Biochemist: The target is the bacterial GlcG protein: MLTLDKARIIIAEAMKMGAAKGFKPLTIAVLDAGGALIALERADGSSRMRPDIAMGKANGAIAMGMGSRAIWQRAEQQPYFIQSMNALAKGVLVPVPGGVLVRGEGNVILGAVGITGDTSDNDEAAATAGIEAAGFTADGG

The starting nanobody, numbered sequentially along its chain, is: QLQLVESGGGLVQAGGSMRLSCAASRNIDNYHLGWHRQAPGKQRELVAKILFGVTDYADSVKGRFTISRDNTKNTVYLQMNSLKVEDTAVYYCAAIELFKSDEYWGQGTQVTVSS

Predicted structure:
Amino acid sequence: MLTLDKARIIIAEAMKMGAAKGFKPLTIAVLDAGGALIALERADGSSRMRPDIAMGKANGAIAMGMGSRAIWQRAEQQPYFIQSMNALAKGVLVPVPGGVLVRGEGNVILGAVGITGDTSDNDEAAATAGIEAAGFTADGG
Amino acid sequence: QLQLVESGGGLVQAGGSMRLSCAASRNIDNYHLGWHRQAPGKQRELVAKILFGVTDYADSVKGRFTISRDNTKNTVYLQMNSLKVEDTAVYYCAAIELFKSDEYWGQGTQVTVSS
């Protein structure tokens, strides 16, 4: 189960990894399988515009059933399809890396983590570290 | 580098309307965009933001201000209606690039609301 306690572990470990690697201040959102917010932390110095990005990466991953790296690659090849999916998601789909699915036993999607603050590759790495530290399988796409 | 240039500010009577424009030097399709303001002696505060088609506003301006974007003109707008003296501030355009997360700011435009 992706509980609040597990979400707190994910956020703490992602923040710790980001600090150790010298990333810019991160904003981290954890959504459940239905796309509902479980927890969000915005590091000091991060813009109030950052939570929208973090949640959009995570929500997009849940909505499409694939990590946002795969969504990004699809957008490079089929931009009109991703534009349509963004419209269906009512704009809550951010198609760049940093939206990472949380998978449990049997590859079941338990939720997603969305991170913004550094480059998209680094955002994805921080999310992966947090998810794995909480005992889940990370799927960035 | 993204350059942002605000325009449309100036003097307006209370109850009046004004539209601010923010011209971007390149395509803004993949940016989170917003307007902030800073009144004399106060901290800079978010006024409005737009991510694709999703908008949000500070409580103090809800129902009076509207943010919009025209990606074909690389421009974001702030339509300000029912202006109050308390809206007097320097207004700044801001953008966050979604892929690299780089953050850009304009130089600001003064809005003065007289009673």

Structural biologist: All the structures and effects we discuss are predictions from a structural model, plausible but not verified by experiment.

Biochemist: What happens with L51G/F52P in the binder's CDR2?

Structural biologist: Leu51 rests against the target's Asp52, and Phe52 against its Asn86, Gly91, Val94 and Pro95. The pair is expected to reduce affinity. No reliable binding arrangement emerges, perhaps because both replacements remove hydrophobic surface and alter the loop's flexibility.

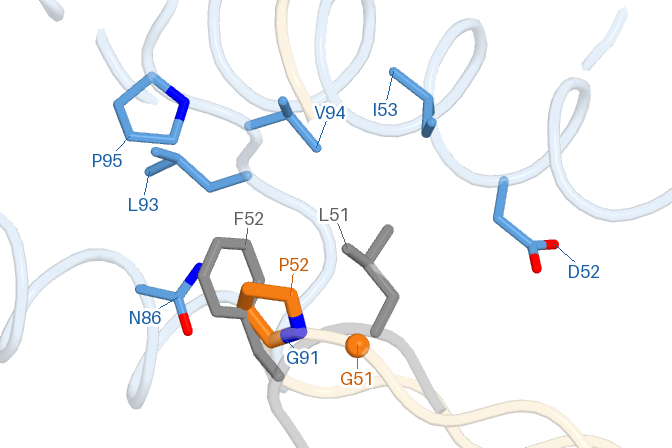
L51G/F52P is overlaid on the earlier pose near target Asp52, Asn86 and Val94, with old side chains gray, new ones orange and target residues blue. Each close-up shows one of several predicted models, with close polar atoms joined by dashes; only those that persist from model to model count as bonds in the text.

Biochemist: And I96R, in CDR3?

Structural biologist: Ile96 lies against Met49, Arg50 and Ile53, all helical target residues. Predicted affinity falls. The new contacts are uncertain, but a positive charge probably suits neither the greasy side chains nor Arg50.

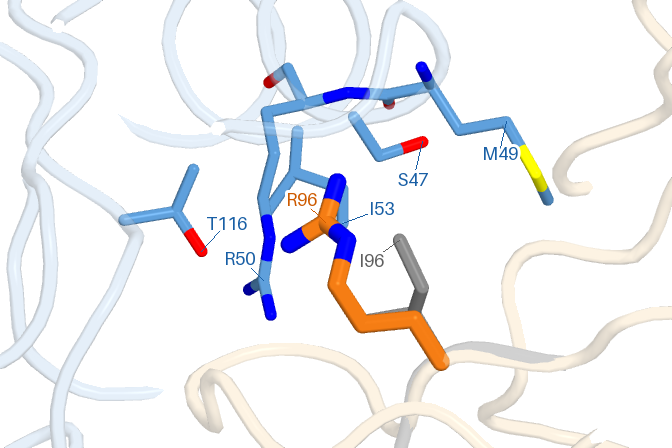
I96R is overlaid on the earlier pose beside target Met49, Arg50 and Ile53.

Biochemist: What about H32R/S101T?

Structural biologist: His32, in CDR1, touches target Met49, Asp52 and Ile53, hydrogen bonding to Asp52 and the Met49 backbone. Ser101, in CDR3, lies against target Gly117 and Asp118 and hydrogen bonds to Arg50, Thr116 and the Asp118 backbone. The variant is predicted to be deleterious. It cannot be placed reliably, and extra bulk at either site could disturb those bonds.

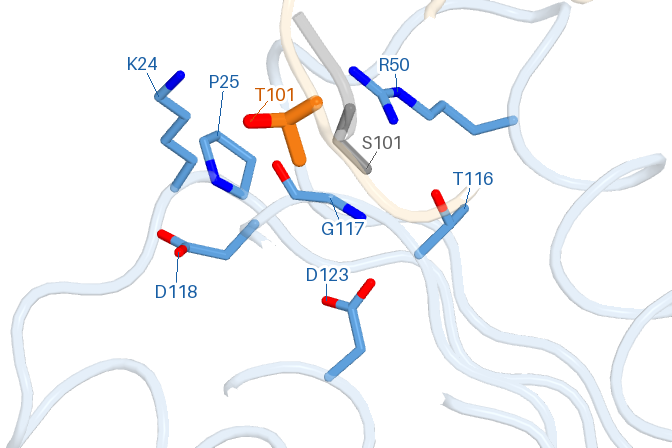
S101T is overlaid on the earlier pose near target Arg50, Thr116 and Asp118.

Biochemist: How does L98F/S101K fare?

Structural biologist: Leu98 touches the target's Ile53 and Val94, while Ser101 makes those same hydrogen bonds. This combination is predicted to diminish binding. Its geometry is unresolved, though either larger side chain might crowd the interface, and lysine brings positive charge near target Arg50.

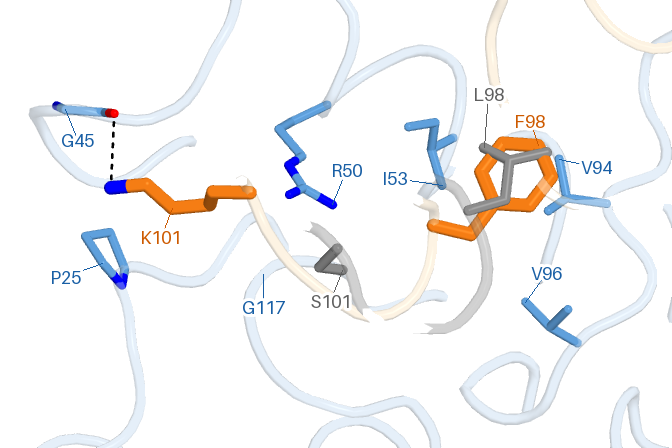
L98F/S101K is shown with target Arg50, Ile53 and Val94.

Biochemist: What does H32M/L98I do?

Structural biologist: His32 bonds to target Met49 and Asp52, and Leu98 bridges target Ile53 and Val94. Predicted affinity drops, and no dependable pose appears. Methionine cannot reproduce histidine's hydrogen bonding, which may matter, but so may isoleucine's different branching.

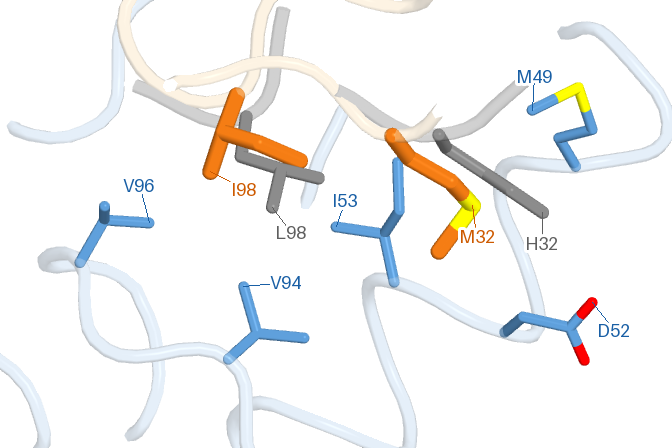
H32M/L98I is shown with target Met49, Asp52, Ile53 and Val94.

Biochemist: And F52I/E103L?

Structural biologist: Phe52 covers the target patch around Val94 and Pro95, whereas Glu103 only grazes target Ser47 and Arg50. Together the replacements are expected to reduce affinity. With the pose uncertain, I can only suggest that the aromatic ring, or the negative charge near Arg50, is missed.

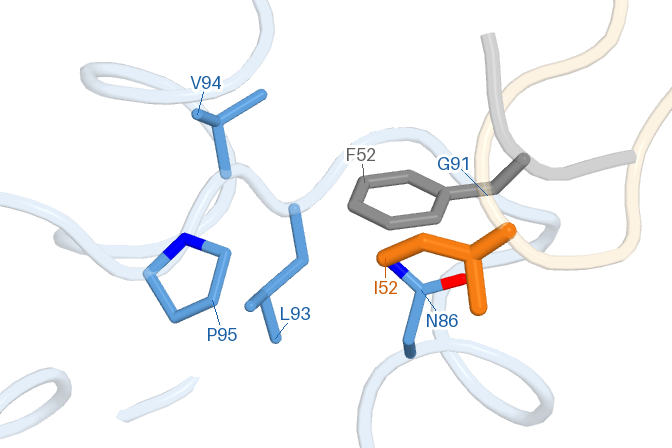
F52I is shown with target Asn86, Gly91, Val94 and Pro95.

Biochemist: What about G34I alone?

Structural biologist: Gly34, in CDR1, makes faint contact with the target's Met49. Isoleucine here is predicted to be deleterious. The binder has no clear placement, possibly because there is little room for a branched side chain.

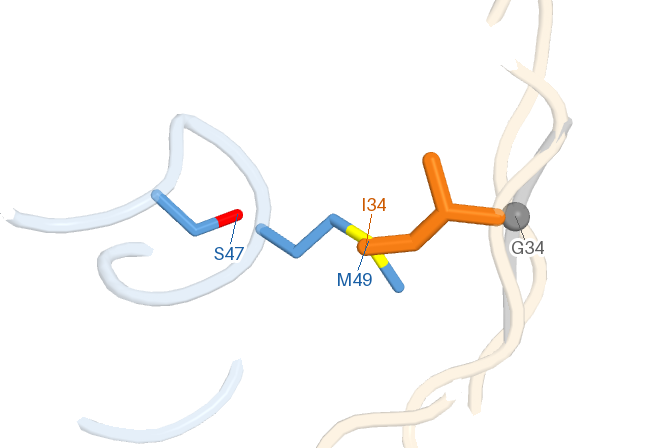
G34I is overlaid on the earlier pose beside target Ser47 and Met49.

Biochemist: How about H32I/S101A?

Structural biologist: Both original side chains form hydrogen bonds, His32 around target Asp52 and Ser101 around target Arg50. Predicted affinity falls. There is no trustworthy pose to inspect, but neither new side chain can hydrogen bond, so either loss could be responsible.

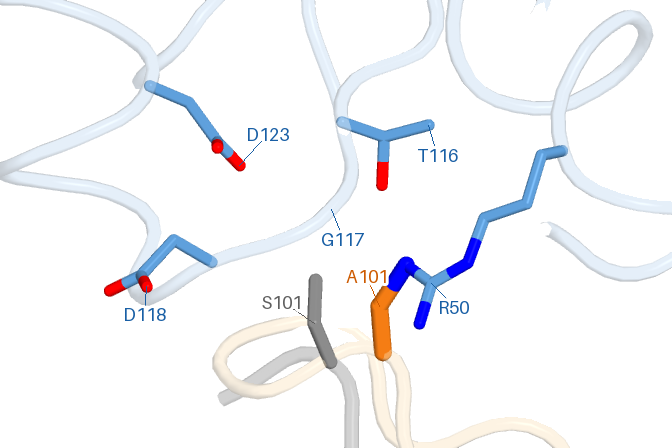
S101A is shown with target Arg50, Thr116 and Asp118.

Biochemist: What follows from G53T?

Structural biologist: Gly53, in CDR2, has no consistent contact with the target. Threonine is expected to enhance affinity greatly, and this variant replaces the start as the working design. Thr53 only brushes the target's Lys90 and Gly91, and binder Ser101 loses its contact with target Gly117, so these contacts don't explain the gain. Threonine may steady the loop by restricting its backbone.

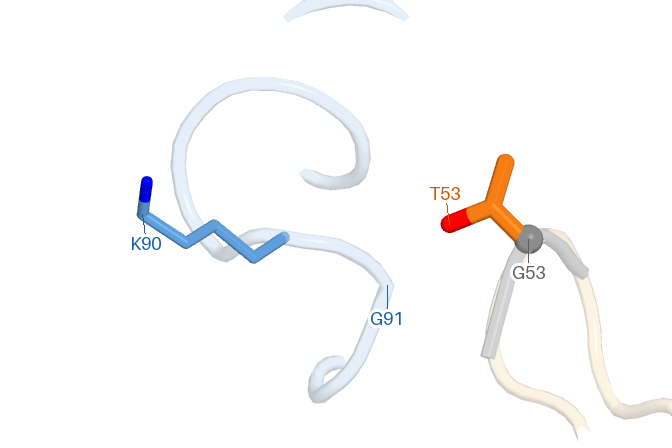
G53T is shown with target Lys90 and Gly91.

Biochemist: With Thr53 in place, what does V54A/F99K do?

Structural biologist: Val54 touches target Gly91. Phe99 lies against target Trp72, Val96, Pro97 and Ser120, and its backbone hydrogen bonds to Ser120. Predicted affinity rises, so both replacements join the working design. Ala54 skims target Lys90 and Gly91, while Lys99 keeps the Trp72 and Val96 contacts and the backbone bonds. Lysine's long hydrocarbon stem may stand in for the ring, but either replacement could supply the gain.

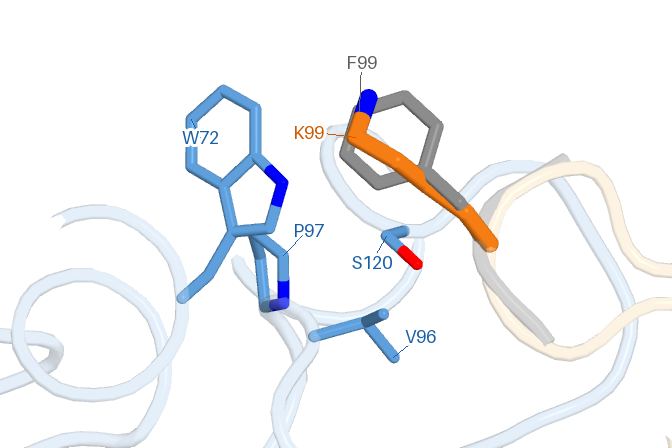
F99K is shown with target Trp72, Val96, Pro97 and Ser120.

Biochemist: And L51I/L98Q?

Structural biologist: Leu51 meets the target's Asp52, and Leu98 its Ile53 and Val94. The pair is predicted to diminish binding sharply. Ile51 reaches target Met49, Asp52 and Ile53, but Gln98 leaves its hydrophobic partners and merely grazes Val96 and Ser120. Binder His32 also loses its hydrogen bonds. These losses apparently outweigh new bonds from binder Arg44 and Thr53 to target Arg48 and Asn86, respectively.

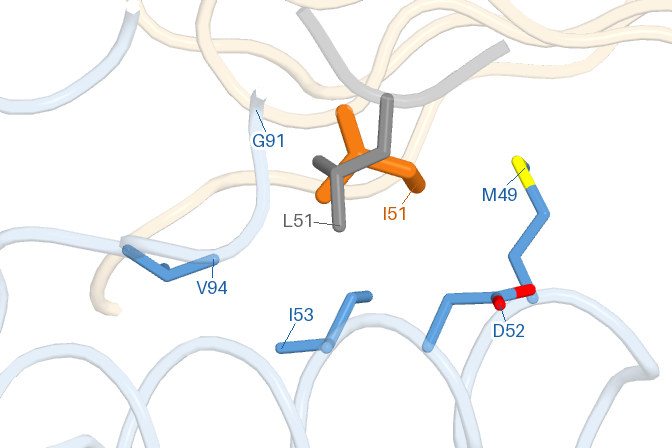
L51I is shown with target Met49, Asp52 and Ile53.

Biochemist: What about A54G/K99E?

Structural biologist: Ala54 sits lightly by target Lys90 and Gly91, and Lys99 engages target Trp72, Val96 and Ser120. Predicted affinity falls steeply, leaving no dependable pose. Glutamate may be repelled by the target's nearby Asp118 and Asp123, and glycine may loosen CDR2.

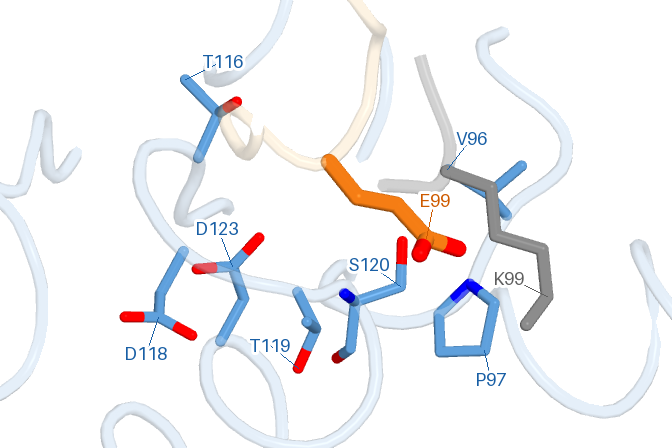
K99E is overlaid on the earlier pose near target Val96, Asp118, Ser120 and Asp123.

Biochemist: How does S101T behave by itself?

Structural biologist: In the working design, Ser101 hydrogen bonds to the target's Arg50 and Asp118 backbone. The replacement is predicted to be strongly deleterious. Thr101 keeps its backbone bond to Arg50, but its side chain bonds to target Lys24 instead, and it touches Asp118 and Thr119. Binder Leu46 also loses contact with target Arg48. The added methyl probably keeps the hydroxyl from sitting where serine's does.

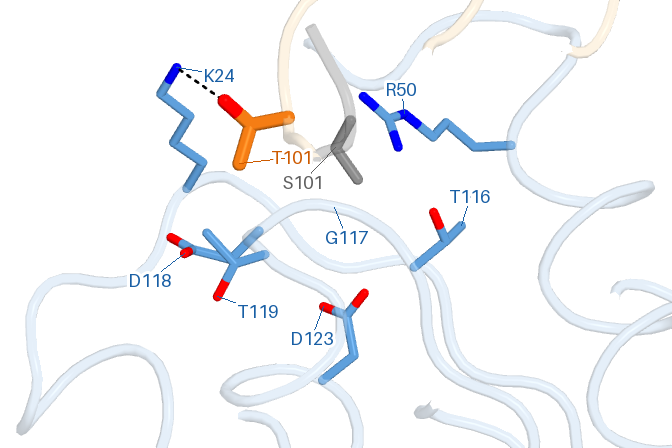
S101T is shown with target Lys24, Arg50, Asp118 and Thr119.

Biochemist: And G34Y/I96N?

Structural biologist: Gly34 just reaches the target's Met49, and Ile96 rests on its Met49, Arg50 and Ile53. This variant is expected to reduce affinity substantially. Its placement is unclear; tyrosine may be too bulky, asparagine too polar, or both.

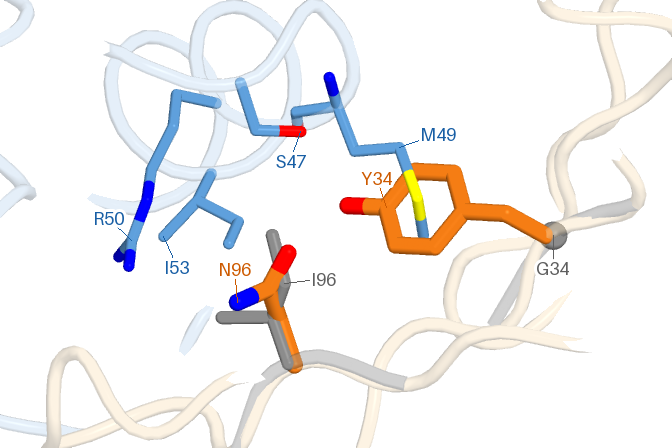
G34Y/I96N is overlaid on the earlier pose beside target Met49, Arg50 and Ile53.

Biochemist: What happens with H32D/I96A?

Structural biologist: His32 and Ile96 share the target's Met49 and Ile53, and His32 also bonds to its Asp52. There is a large fall in predicted affinity, with no reliable pose. Aspartate would plausibly repel Asp52, while alanine would cover less of the hydrophobic patch.

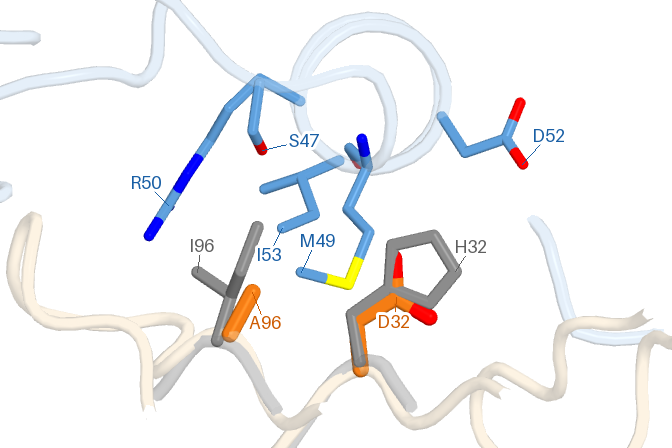
H32D/I96A is shown with target Met49, Asp52 and Ile53.

Biochemist: What about I96V?

Structural biologist: Ile96 again starts against target Met49, Arg50 and Ile53. Valine is predicted to diminish binding greatly. It retains Met49 and Ile53 but loses Arg50. Binder His32 and Lys49 also lose hydrogen bonds to target Asp52 and the Arg48 backbone, respectively, although binder Glu103 gains one to target Ser47. Isoleucine's extra carbon may help seat the surrounding interface.

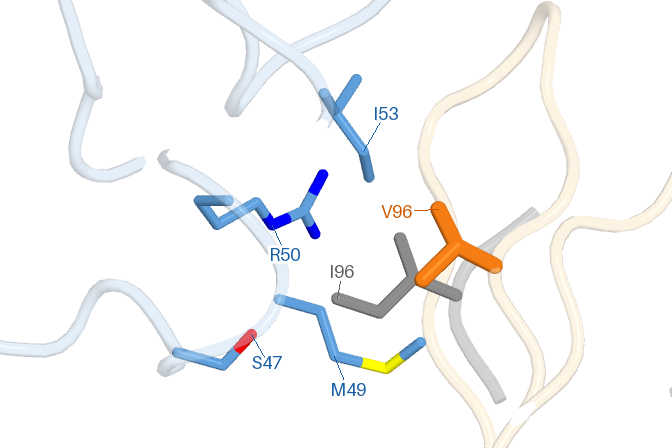
I96V is shown with target Ser47, Met49, Arg50 and Ile53.

Biochemist: And N30L/K100S?

Structural biologist: Asn30, in CDR1, has no persistent target contact, and Lys100, in CDR3, only skims target Asp118 and Thr119. The pair is predicted to be beneficial and enters the working design. Leu30 grazes target Pro95, Ser100 lightly meets target Lys24, Asp118 and Thr119, and binder Ser101 regains its contact with target Gly117. A smaller neighbor may let Ser101 settle, but such light contacts don't establish which replacement helps.

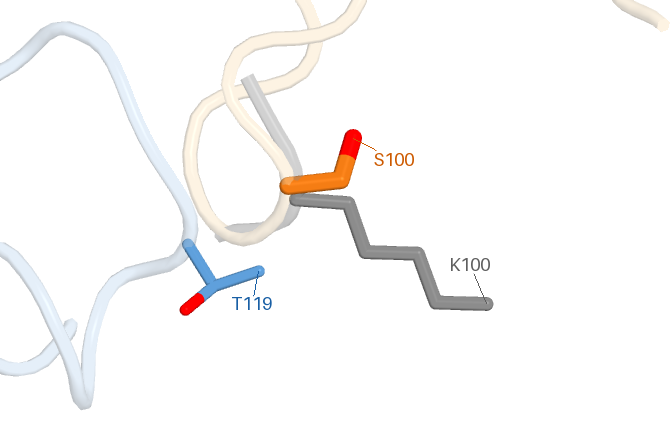
K100S is shown with target Thr119.

Biochemist: Which design comes out best overall?

Structural biologist: The one carrying N30L/G53T/V54A/F99K/K100S, with predicted affinity far above the start's: QLQLVESGGGLVQAGGSMRLSCAASRNIDLYHLGWHRQAPGKQRELVAKILFTATDYADSVKGRFTISRDNTKNTVYLQMNSLKVEDTAVYYCAAIELKSSDEYWGQGTQVTVSS

Its interface is modelled with confidence. Here Thr53 hydrogen bonds to the backbone of target Lys90 and Gly91, which may help explain threonine's benefit.

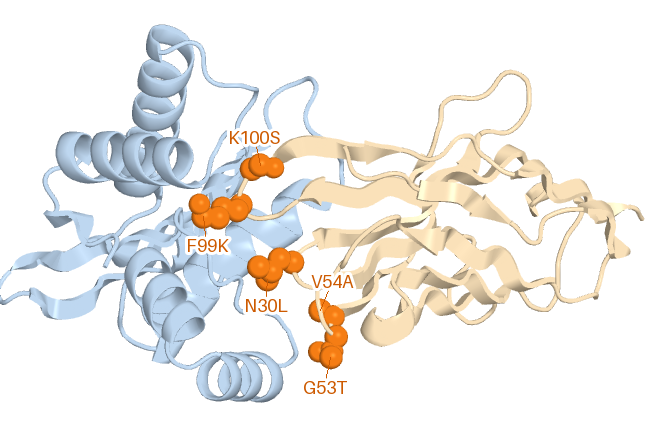
The whole final complex is shown with the target pale blue, the binder pale orange and side chains that differ from the start as orange spheres.

Biochemist: So what does this target want from a binder?

Structural biologist: The predictions favor a close fit around the target's helical Met49, Arg50, Asp52 and Ile53. On the binder, that means His32 for hydrogen bonds, Lys49 for a salt bridge to Asp52, and hydrophobic Leu51, Ile96 and Leu98, with aromatic Phe52 covering the target loop at Val94 and Pro95. They favor a small hydroxyl-bearing serine at 101 and threonine over glycine at 53. Binder Asp102 and Glu103 form salt bridges to target Lys24 and Arg50, respectively, while position 99 holds target Ser120 through its backbone and accommodates lysine.

They disfavor even the conservative I96V and S101T, along with arginine at 96 and bulk at 34. Replacing His32, Leu51, Phe52 or Leu98, or putting glutamate at 99, also looks unfavorable, though that evidence comes only from paired replacements.